Design review of an antibody Fv against a Morchella autophagy-related protein

The starting design was an antibody Fv modelled with loops from both chains resting on an autophagy-related protein from Morchella. All structures and outcomes here came from prediction rather than measurement.

Target sequence: MFKDDFNFAIRQEKYMAIMKKYPKCVPIVCESGSRGLHHMCRREFSVERTQTLAGVMWRIRRDAKVSETEALFVMVDGVVQPSSIEMGIIYDWAKDEDGWLYITYVKENTFGEEVKEVKEA

Starting design, numbered sequentially along each chain: VH: EVQLQQSGAELVRPGASVKLSCTTSGFSIESFTIHWVKQRPEQGLEWIGRLWPLQGNIKYDPKFQGKATITVDTSSNTAYLHLSSLTSEDTAVYYCDGIFFRTNADYWGPGTSVTVSS VL: DIVMTQSPSSLTVTTGEKVTMTCKSSQSPGQSSNLIGLITWYQQKPGQSPKLLIYWGSTRYSGVPDRFTGSGSGTDFTLSISGVQAEDLAVYYCQNNFKGRLTFGAGTKLELK

Computed backbone of the complex, before any changes:
């Protein structure tokens, strides 16, 4: 976890660095809430304030290899957010004291999941 | 089906402690965030704190720091609320409110009545 | 600290009337003008646990009748009941969920004449 890997001062330094590079963007730390789920290639990134959560979820699906048959849930402080919400709004509500927006994702099989049968002997 | 079950009523003396329980059924407690809420007789709802078992994260209202301690045993799907140094102001019903992340559904336990009487 | 102010504290109405109650947040709207996403409404009948009516300010929970409507903007939020029924007698609470912390309004008690 990002907070386990870096103390507050280092997290703030990383925040200031990403904001210097992308001053009008939302700085995000995106992490898996599920054990055994593959981590994204990059958990720290920035998006435009007008980017919807749906767009971020698409990025998560691609980068964490979440299949189309799996439901993806994205939580901010343990609360699932509507996919149409703009990330700038979430950021204003929920940014951490270190400047980052922390989001947690989990995956589960969706309704009508595709069955990979175990053949009878 | 999803349900939250809470421990039975408590009658305790001032200065004692009590440990209340909230157990999820149907799904692991890791599928929920658990909020503890106090309601004094004929009064409104007061937030005590939140347990997020998936992240191991706990938050308290400052009013309840030192009064309340929230813990969890994930193997038994049970959250606990420990209340210390009880006074008459702690006489209330204590609810657990579980927010199920898969449906955004909000499940309230039936509440546990705590009566502090000398 | 966030304060949620509900009004009125009580209402007495006749079955079939439209009822409106309000909830105001002490938060500044800031850059985010859409604080409605933080708002939940509960119904609590005597002797019962609260029940979810509206989340994200305007989304009805599954099984909640269409007569319940949540709305609002900025820091001002409204729960409306069109055509009040006897089963709607309860205390209604608004709740703000901000950074995982909950703040409840004091409630609005709905009574029938």
């Amino acid at each position: 976890m990002f907070k386990d890997d870096f103390n507050f001062a280092i997290r703030q330094e990383k925040y200031m660095a990403i904001m210097k590079k992308y001053p009008k963007c939302v700085p995000i730390v995106c992490e898996s809430g599920s054990r055994g789920l593959h981590h994204m290639c990059r958990r720290e990134f920035s998006v435009e304030r007008t980017q919807t959560l749906a767009g971020v979820m698409w990025r998560i699906r691609r980068d964490a290899k979440v299949s189309e048959t799996e439901a993806l849930f994205v939580m901010v402080d343990g609360v699932v957010q509507p996919s149409s919400i703009e990330m700038g709004i979430i950021y204003d509500w929920a940014k951490d004291e270190d400047g980052w927006l922390y989001i947690t994702y989990v995956k589960e099989n969706t309704f009508g999941e595709e069955v990979k049968e175990v053949k009878e002997a | 089906e999803v349900q939250l079950q809470q421990s039975g009523a408590e009658l305790v003396r001032p200065g004692a402690s009590v440990k209340l329980s909230c157990t999820t059924s149907g799904f692991s407690i890791e599928s929920f965030t658990i909020h503890w809420v106090k309601q004094r007789p004929e009064q409104g709802l007061e937030w005590i704190g939140r347990l997020w078992p998936l992240q191991g994260n706990i938050k308290y209202d400052p009013k309840f720091q030192g009064k309340a301690t929230i813990t969890v045993d994930t193997s038994s799907n049970t959250a606990y609320l420990h209340l210390s140094s009880l006074t008459s102001e702690d006489t209330a019903v204590y609810y657990c409110d579980g927010i199920f992340f898969r449906t955004n559904a909000d499940y309230w336990g039936p509440g546990t009545s705590v009566t502090v009487s000398s | 600290d966030i304060v949620m102010t509900q009004s009125p504290s009580s209402l007495t109405v006749t079955t079939g009337e439209k009822v409106t109650m309000t909830c105001k947040s002490s938060q500044s709207p800031g850059q985010s003008s859409n604080l409605i996403g933080l708002i939940t409404w509960y119904q609590q009948k005597p002797g019962q646990s609260p029940k979810l009516l509206i989340y994200w300010g305007s989304t009805r929970y599954s099984g909640v009748p269409d007569r319940f409507t949540g709305s609002g903007s900025g820091t001002d939020f409204t729960l409306s009941i069109s055509g009040v029924q006897a089963e709607d007698l309860a205390v209604y609470y608004c709740q703000n969920n901000f950074k995982g912390r909950l703040t409840f309004g004091a409630g609005t008690k709905l009574e029938l004449k």

Heavy-chain Trp52 lay against target Met75, Asp77, Gly78 and Thr104, while heavy-chain Arg50 and Lys59 made polar contacts with Asp77. Heavy-chain Phe101 and Arg102 covered target Phe73. Light-chain Trp56 rested on target Gln81 and Pro82, and light-chain Leu38 and Phe98 met Trp93 on a target helix.

1. With heavy-chain Thr33Ser and Leu54His and light-chain Ser32His and Asn34Val in place, predicted binding was far weaker than for the starting design, which remained the running best. Heavy-chain Thr33 and Leu54 had covered target Gly78 and Gly33, and light-chain Ser32 had hydrogen-bonded through its backbone to target Asp92. The mutant could not be placed reliably, leaving its contacts unknown.

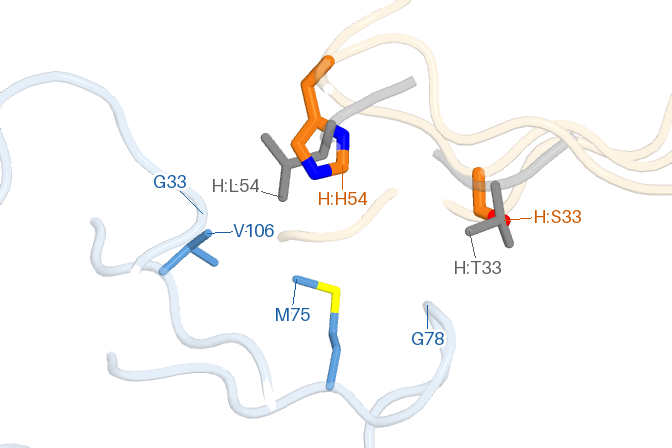
Heavy-chain Leu54His and Thr33Ser are overlaid on the earlier pose near target Gly33 and Gly78, with old side chains gray, new ones orange and target residues blue. Only one of the repeated predictions is pictured each time, with dashes for its possible hydrogen bonds; the description keeps to bonds found in a majority of the models.

2. Computationally, the mutant carrying heavy-chain Thr33Ser and Lys59Met and light-chain Trp56Phe bound much less favorably than the running best. No dependable pose emerged. Methionine could not keep the lysine's salt bridge to target Asp77, and the smaller ring may have covered target Gln81 and Pro82 less well.

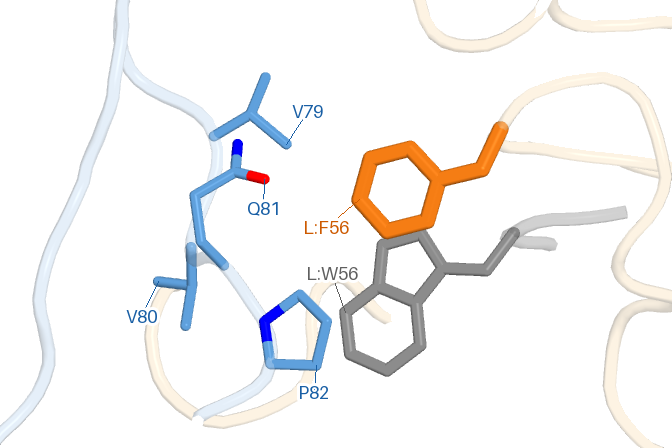
Light-chain Trp56Phe is shown beside target Val80, Gln81 and Pro82.

3. Heavy-chain Arg50Asn with light-chain Ser32Tyr and Trp56Tyr was a large predicted regression from the running best. The arginine had hydrogen-bonded to the backbone of target Asp77, possibly beyond an asparagine's reach, but the new pose was too uncertain to tell.

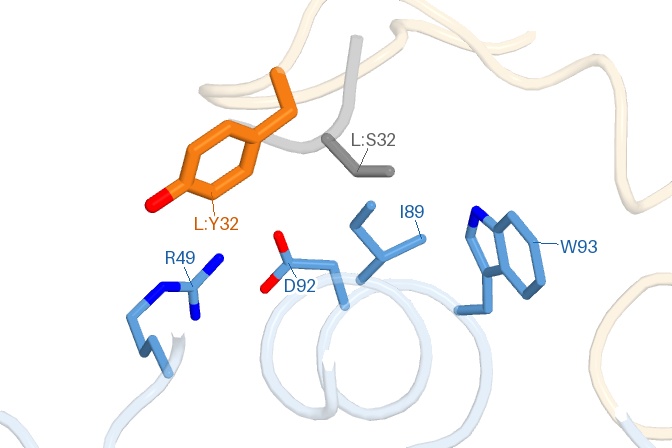
Light-chain Ser32Tyr is overlaid on the earlier pose near target Asp92 and Trp93.

4. For heavy-chain Lys59Asn with light-chain Leu38Lys and Trp56Tyr, predicted binding moved sharply downward from the running best. The changes removed a positive partner of target Asp77 and put a charge where leucine had met target Trp93. Either might have hurt, though no reliable structure showed how.

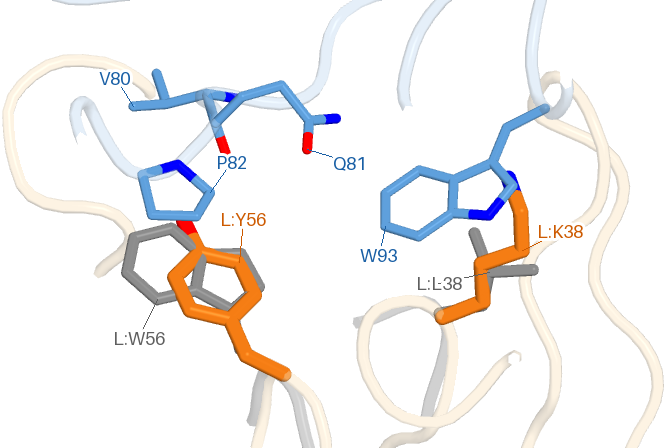
Light-chain Trp56Tyr and Leu38Lys are overlaid on the earlier pose near target Pro82 and Trp93.

5. With heavy-chain Phe27Thr and Ser31Phe and light-chain Gly37Tyr in place, predicted binding was stronger than for the running best, and all three were carried forward. The glycine had only grazed target Trp93, whereas tyrosine lay across target Pro82, Ile85 and Ile89. Heavy-chain Thr27 made no steady contact, and heavy-chain Phe31 merely brushed target Glu108. Covering the nonpolar patch was thus the likeliest explanation, although the tyrosine was not tested alone.

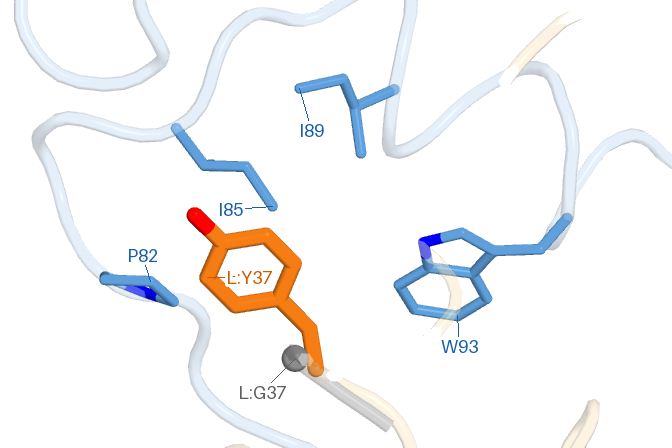
Light-chain Gly37Tyr is shown with target Pro82, Ile85, Ile89 and Trp93.

6. Computationally, the mutant carrying heavy-chain Leu54Phe and Asn104Val and light-chain Tyr37His bound much less favorably than the running best. Its placement was uncertain. Histidine, smaller and more polar than tyrosine, may have suited target Pro82, Ile85 and Ile89 poorly.

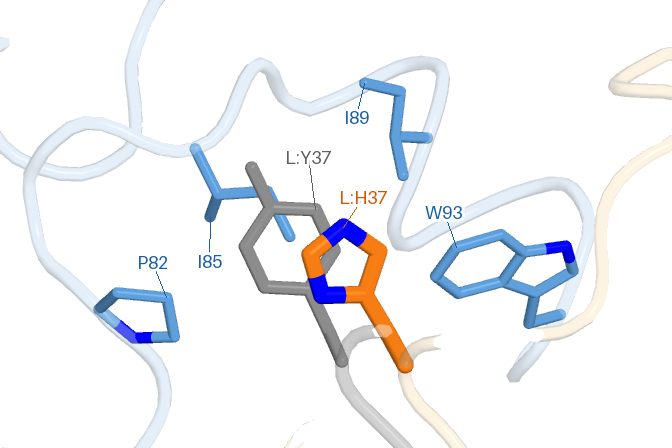
Light-chain Tyr37His is shown with target Pro82, Ile85 and Ile89.

7. Heavy-chain Phe31His, Arg50His, Leu54His and Phe101Met together were a large predicted regression from the running best. They removed the arginine that had bonded to target Asp77 and the ring that had covered target Phe73, Met75 and Val106. No trustworthy pose revealed what replaced those contacts.

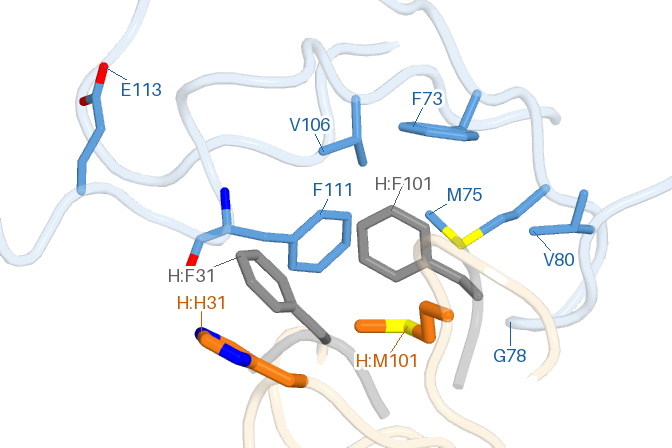
Heavy-chain Phe101Met and Phe31His appear with target Phe73, Met75, Val106 and Phe111.

8. For heavy-chain Phe31Ile with light-chain Leu38Thr, Trp56Tyr and Phe98Val, predicted binding fell far below the running best. The isoleucine reached target Phe111, and threonine and valine still met target Trp93. Tyrosine kept the tryptophan's hydrogen bond to the target Val80 backbone but lost its packing against that residue. With most contacts surviving, the size of the loss was poorly explained, though three smaller light-chain residues may have buried less surface.

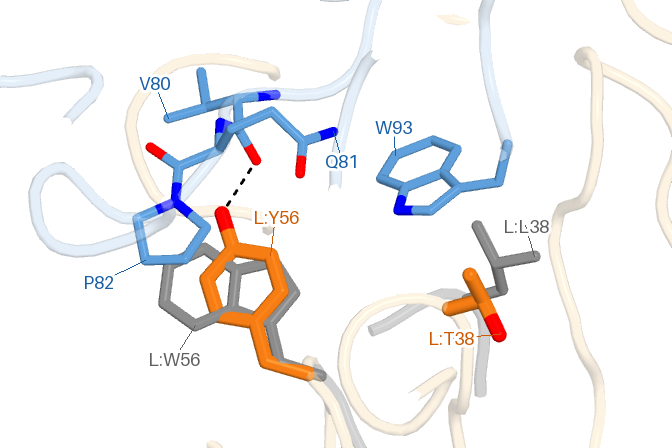
Light-chain Trp56Tyr and Leu38Thr appear with target Val80, Pro82 and Trp93.

9. With heavy-chain Glu30Asp, Phe31Tyr and Leu54Asn and light-chain Phe98Tyr in place, predicted binding was far weaker than for the running best. Aspartate gained a salt bridge to target Arg35, and asparagine replaced packing on target Gly33 with a hydrogen bond to its backbone. However, light-chain Tyr98 scarcely reached target Trp93, and packing was lost at target Gly78 and Ala94. The new polar contacts apparently did not compensate.

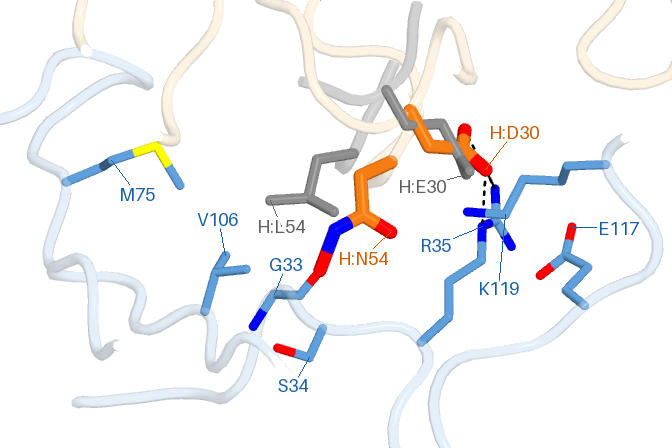
Heavy-chain Leu54Asn and Glu30Asp appear with target Gly33 and Arg35.

10. Computationally, the mutant carrying heavy-chain Glu30Thr and Ile99Glu and light-chain Gln31Ser bound less favorably than the running best. Serine gained a hydrogen bond to target Asp92, while heavy-chain position 30 still lacked steady contact. The new glutamate skirted target Gly78 and Val79, where an unpaired charge may have been costly.

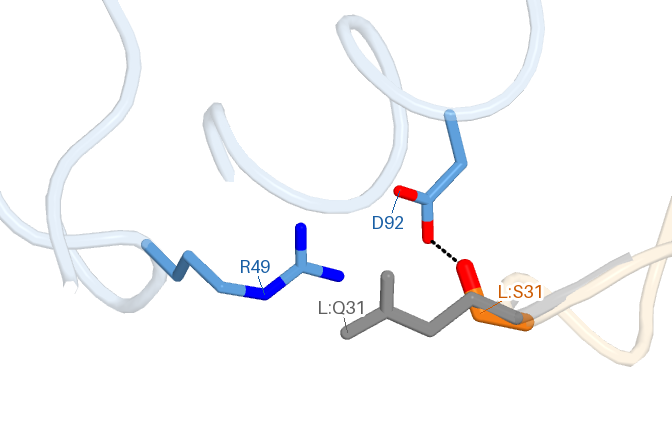
Light-chain Gln31Ser is shown with target Arg49 and Asp92.

11. Heavy-chain Leu54Phe and Arg102Leu with light-chain Tyr37Lys and Leu38Ile marked a large predicted regression from the running best. The mutant had no reliable pose. Plausible causes were losing the arginine's salt bridge to target Glu108 and offering lysine to the nonpolar patch around target Ile85.

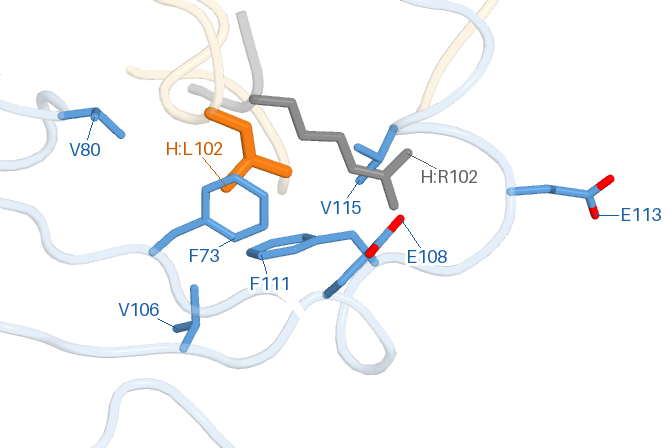
Heavy-chain Arg102Leu is shown with target Phe73 and Glu108.

12. For heavy-chain Leu54Phe with light-chain Leu38Ile and Gly100Ser, the predicted direction was steeply downward from the running best. Phenylalanine added contact with target Phe111, isoleucine stayed on target Trp93, and serine hydrogen-bonded to target Asp77. The pose shifted, and heavy-chain Arg102 lost its packing against target Glu108, but the contacts did not clearly explain so large a drop.

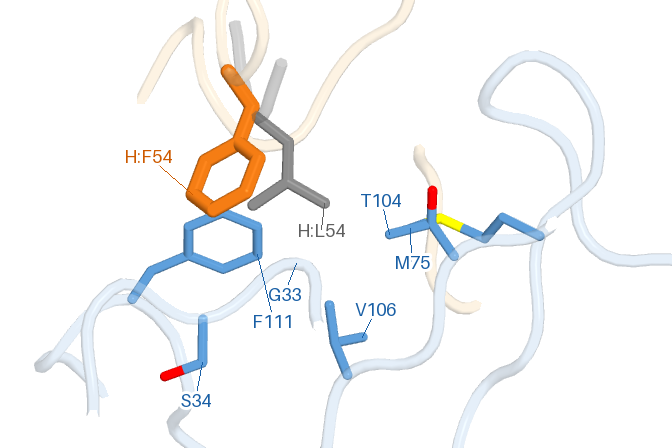
Heavy-chain Leu54Phe is shown with target Gly33 and Phe111.

13. With heavy-chain Thr33Tyr, Leu54Ser and Asn104Leu and light-chain Gln31Met in place, predicted binding was far weaker than for the running best. Tyrosine may have crowded target Gly78, where threonine had fitted, and serine offered less surface to target Gly33. The pose was too doubtful to confirm either idea.

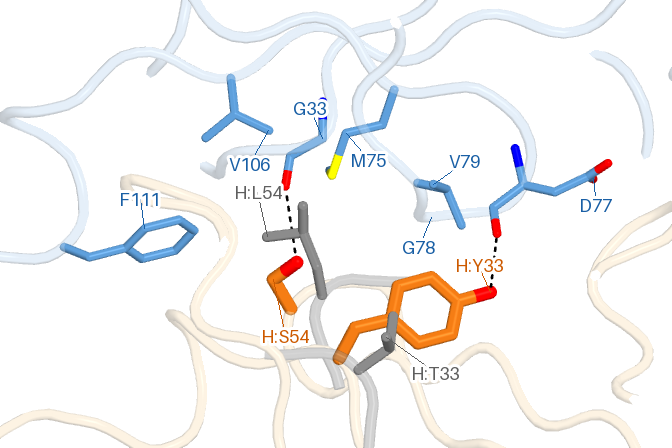
Heavy-chain Thr33Tyr and Leu54Ser appear with target Gly33, Asp77 and Gly78.

14. Computationally, the mutant carrying heavy-chain Thr33Gln, Trp52Ile and Phe101Val and light-chain Asn97Tyr bound much less favorably than the running best. In a shifted pose, isoleucine retained only target Gly78 from the tryptophan's broad footprint, and valine lost target Phe73 and Val106. Glutamine and tyrosine both hydrogen-bonded to target Asp77, which seemingly could not offset the missing aromatic packing.

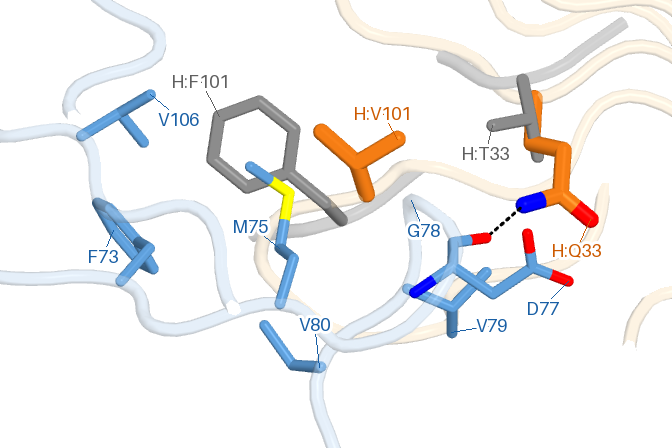
Heavy-chain Phe101Val and Thr33Gln appear with target Phe73, Met75 and Asp77.

15. Heavy-chain Leu54Tyr and Arg102Phe with light-chain Trp56Leu amounted to a large predicted regression from the running best. No convincing pose was found. Phenylalanine could not form the salt bridge to target Glu108, nor could leucine's side chain hydrogen-bond to the target Val80 backbone, and both may have mattered.

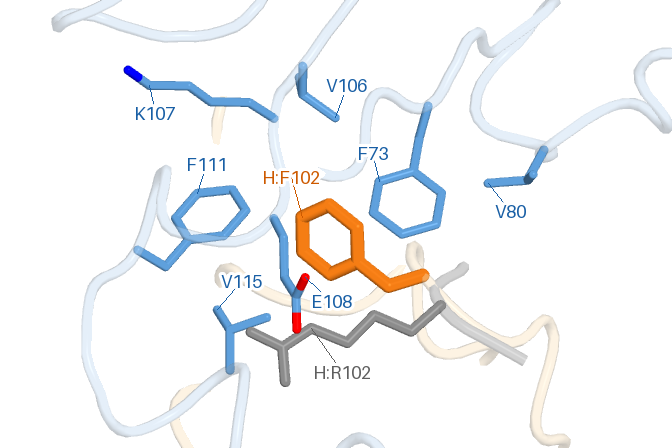
Heavy-chain Arg102Phe is shown with target Phe73 and Glu108.

16. For heavy-chain Asn104Leu with light-chain Gln31Ser, Asn34Asp and Phe98Tyr, predicted binding moved upward from the running best, and all four were carried forward. Leucine settled against target Val80, which asparagine had only brushed. Aspartate and tyrosine preserved contact with target Ile89 and Trp93, respectively, and serine had no steady partner. The nonpolar match at Val80 may have helped, but the leucine, serine and tyrosine had each appeared in a losing mutant, so none earned sole credit.

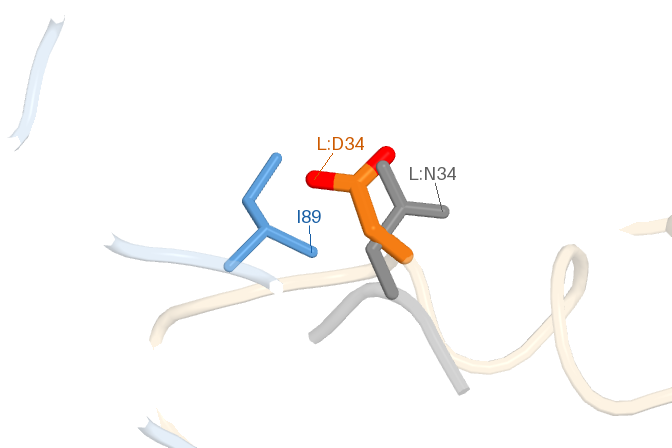
Light-chain Asn34Asp is shown beside target Ile89.

17. With heavy-chain Thr27Phe, Glu30Thr and Gln55Leu in place, predicted binding was weaker than for the running best. Neither of the first two positions held steady target contact before or after. Glutamine had hydrogen-bonded to target Thr104, whereas leucine only grazed it and target Met1, making the lost bond the likeliest cause.

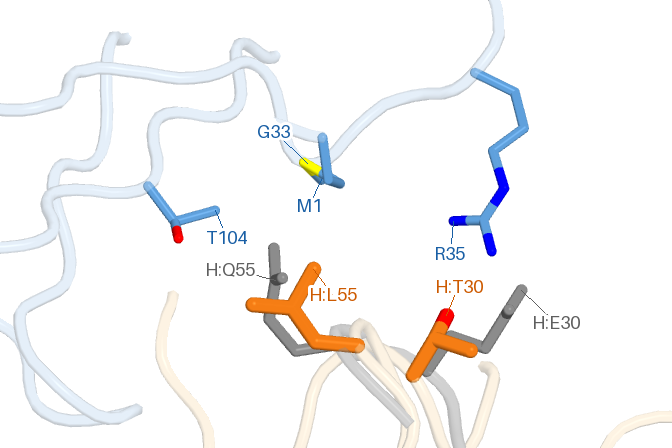
Heavy-chain Gln55Leu and Glu30Thr appear with target Met1, Arg35 and Thr104.

The best design overall was mutant 16, which had a confidently modelled interface and better predicted binding than the start. It carried heavy-chain Phe27Thr, Ser31Phe and Asn104Leu and light-chain Gln31Ser, Asn34Asp, Gly37Tyr and Phe98Tyr.

Final design: VH: EVQLQQSGAELVRPGASVKLSCTTSGTSIEFFTIHWVKQRPEQGLEWIGRLWPLQGNIKYDPKFQGKATITVDTSSNTAYLHLSSLTSEDTAVYYCDGIFFRTLADYWGPGTSVTVSS VL: DIVMTQSPSSLTVTTGEKVTMTCKSSQSPGSSSDLIYLITWYQQKPGQSPKLLIYWGSTRYSGVPDRFTGSGSGTDFTLSISGVQAEDLAVYYCQNNYKGRLTFGAGTKLELK

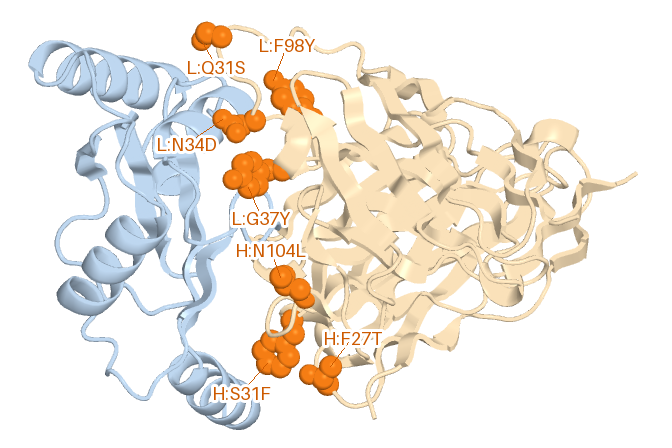
The final complex is shown with the target pale blue, the binder pale orange and side chains that differ from the start as orange spheres.

The predictions favored broad aromatic and nonpolar coverage, though changes always came in groups, so each position's preference remained an inference. Heavy-chain Trp52 and Phe101 supplied large rings around target Met75, and heavy-chain Leu104 supplied an aliphatic partner for target Val80. Light-chain Trp56 and Tyr37 covered the surface around target Pro82. Target Trp93 was well served by light-chain Leu38 and an aromatic residue at light-chain position 98.

Around that core, the predictions favored long, positive side chains at heavy-chain positions 50 and 59 for target Asp77, and at heavy-chain position 102 for target Glu108. They also favored keeping the compact heavy-chain Thr33, the nonpolar heavy-chain Leu54 and the hydrogen-bonding heavy-chain Gln55. They disfavored combinations that shrank the central rings, removed salt bridges or put lysine at light-chain positions 37 or 38, and extra polar contacts did not rescue mutants that gave up central packing.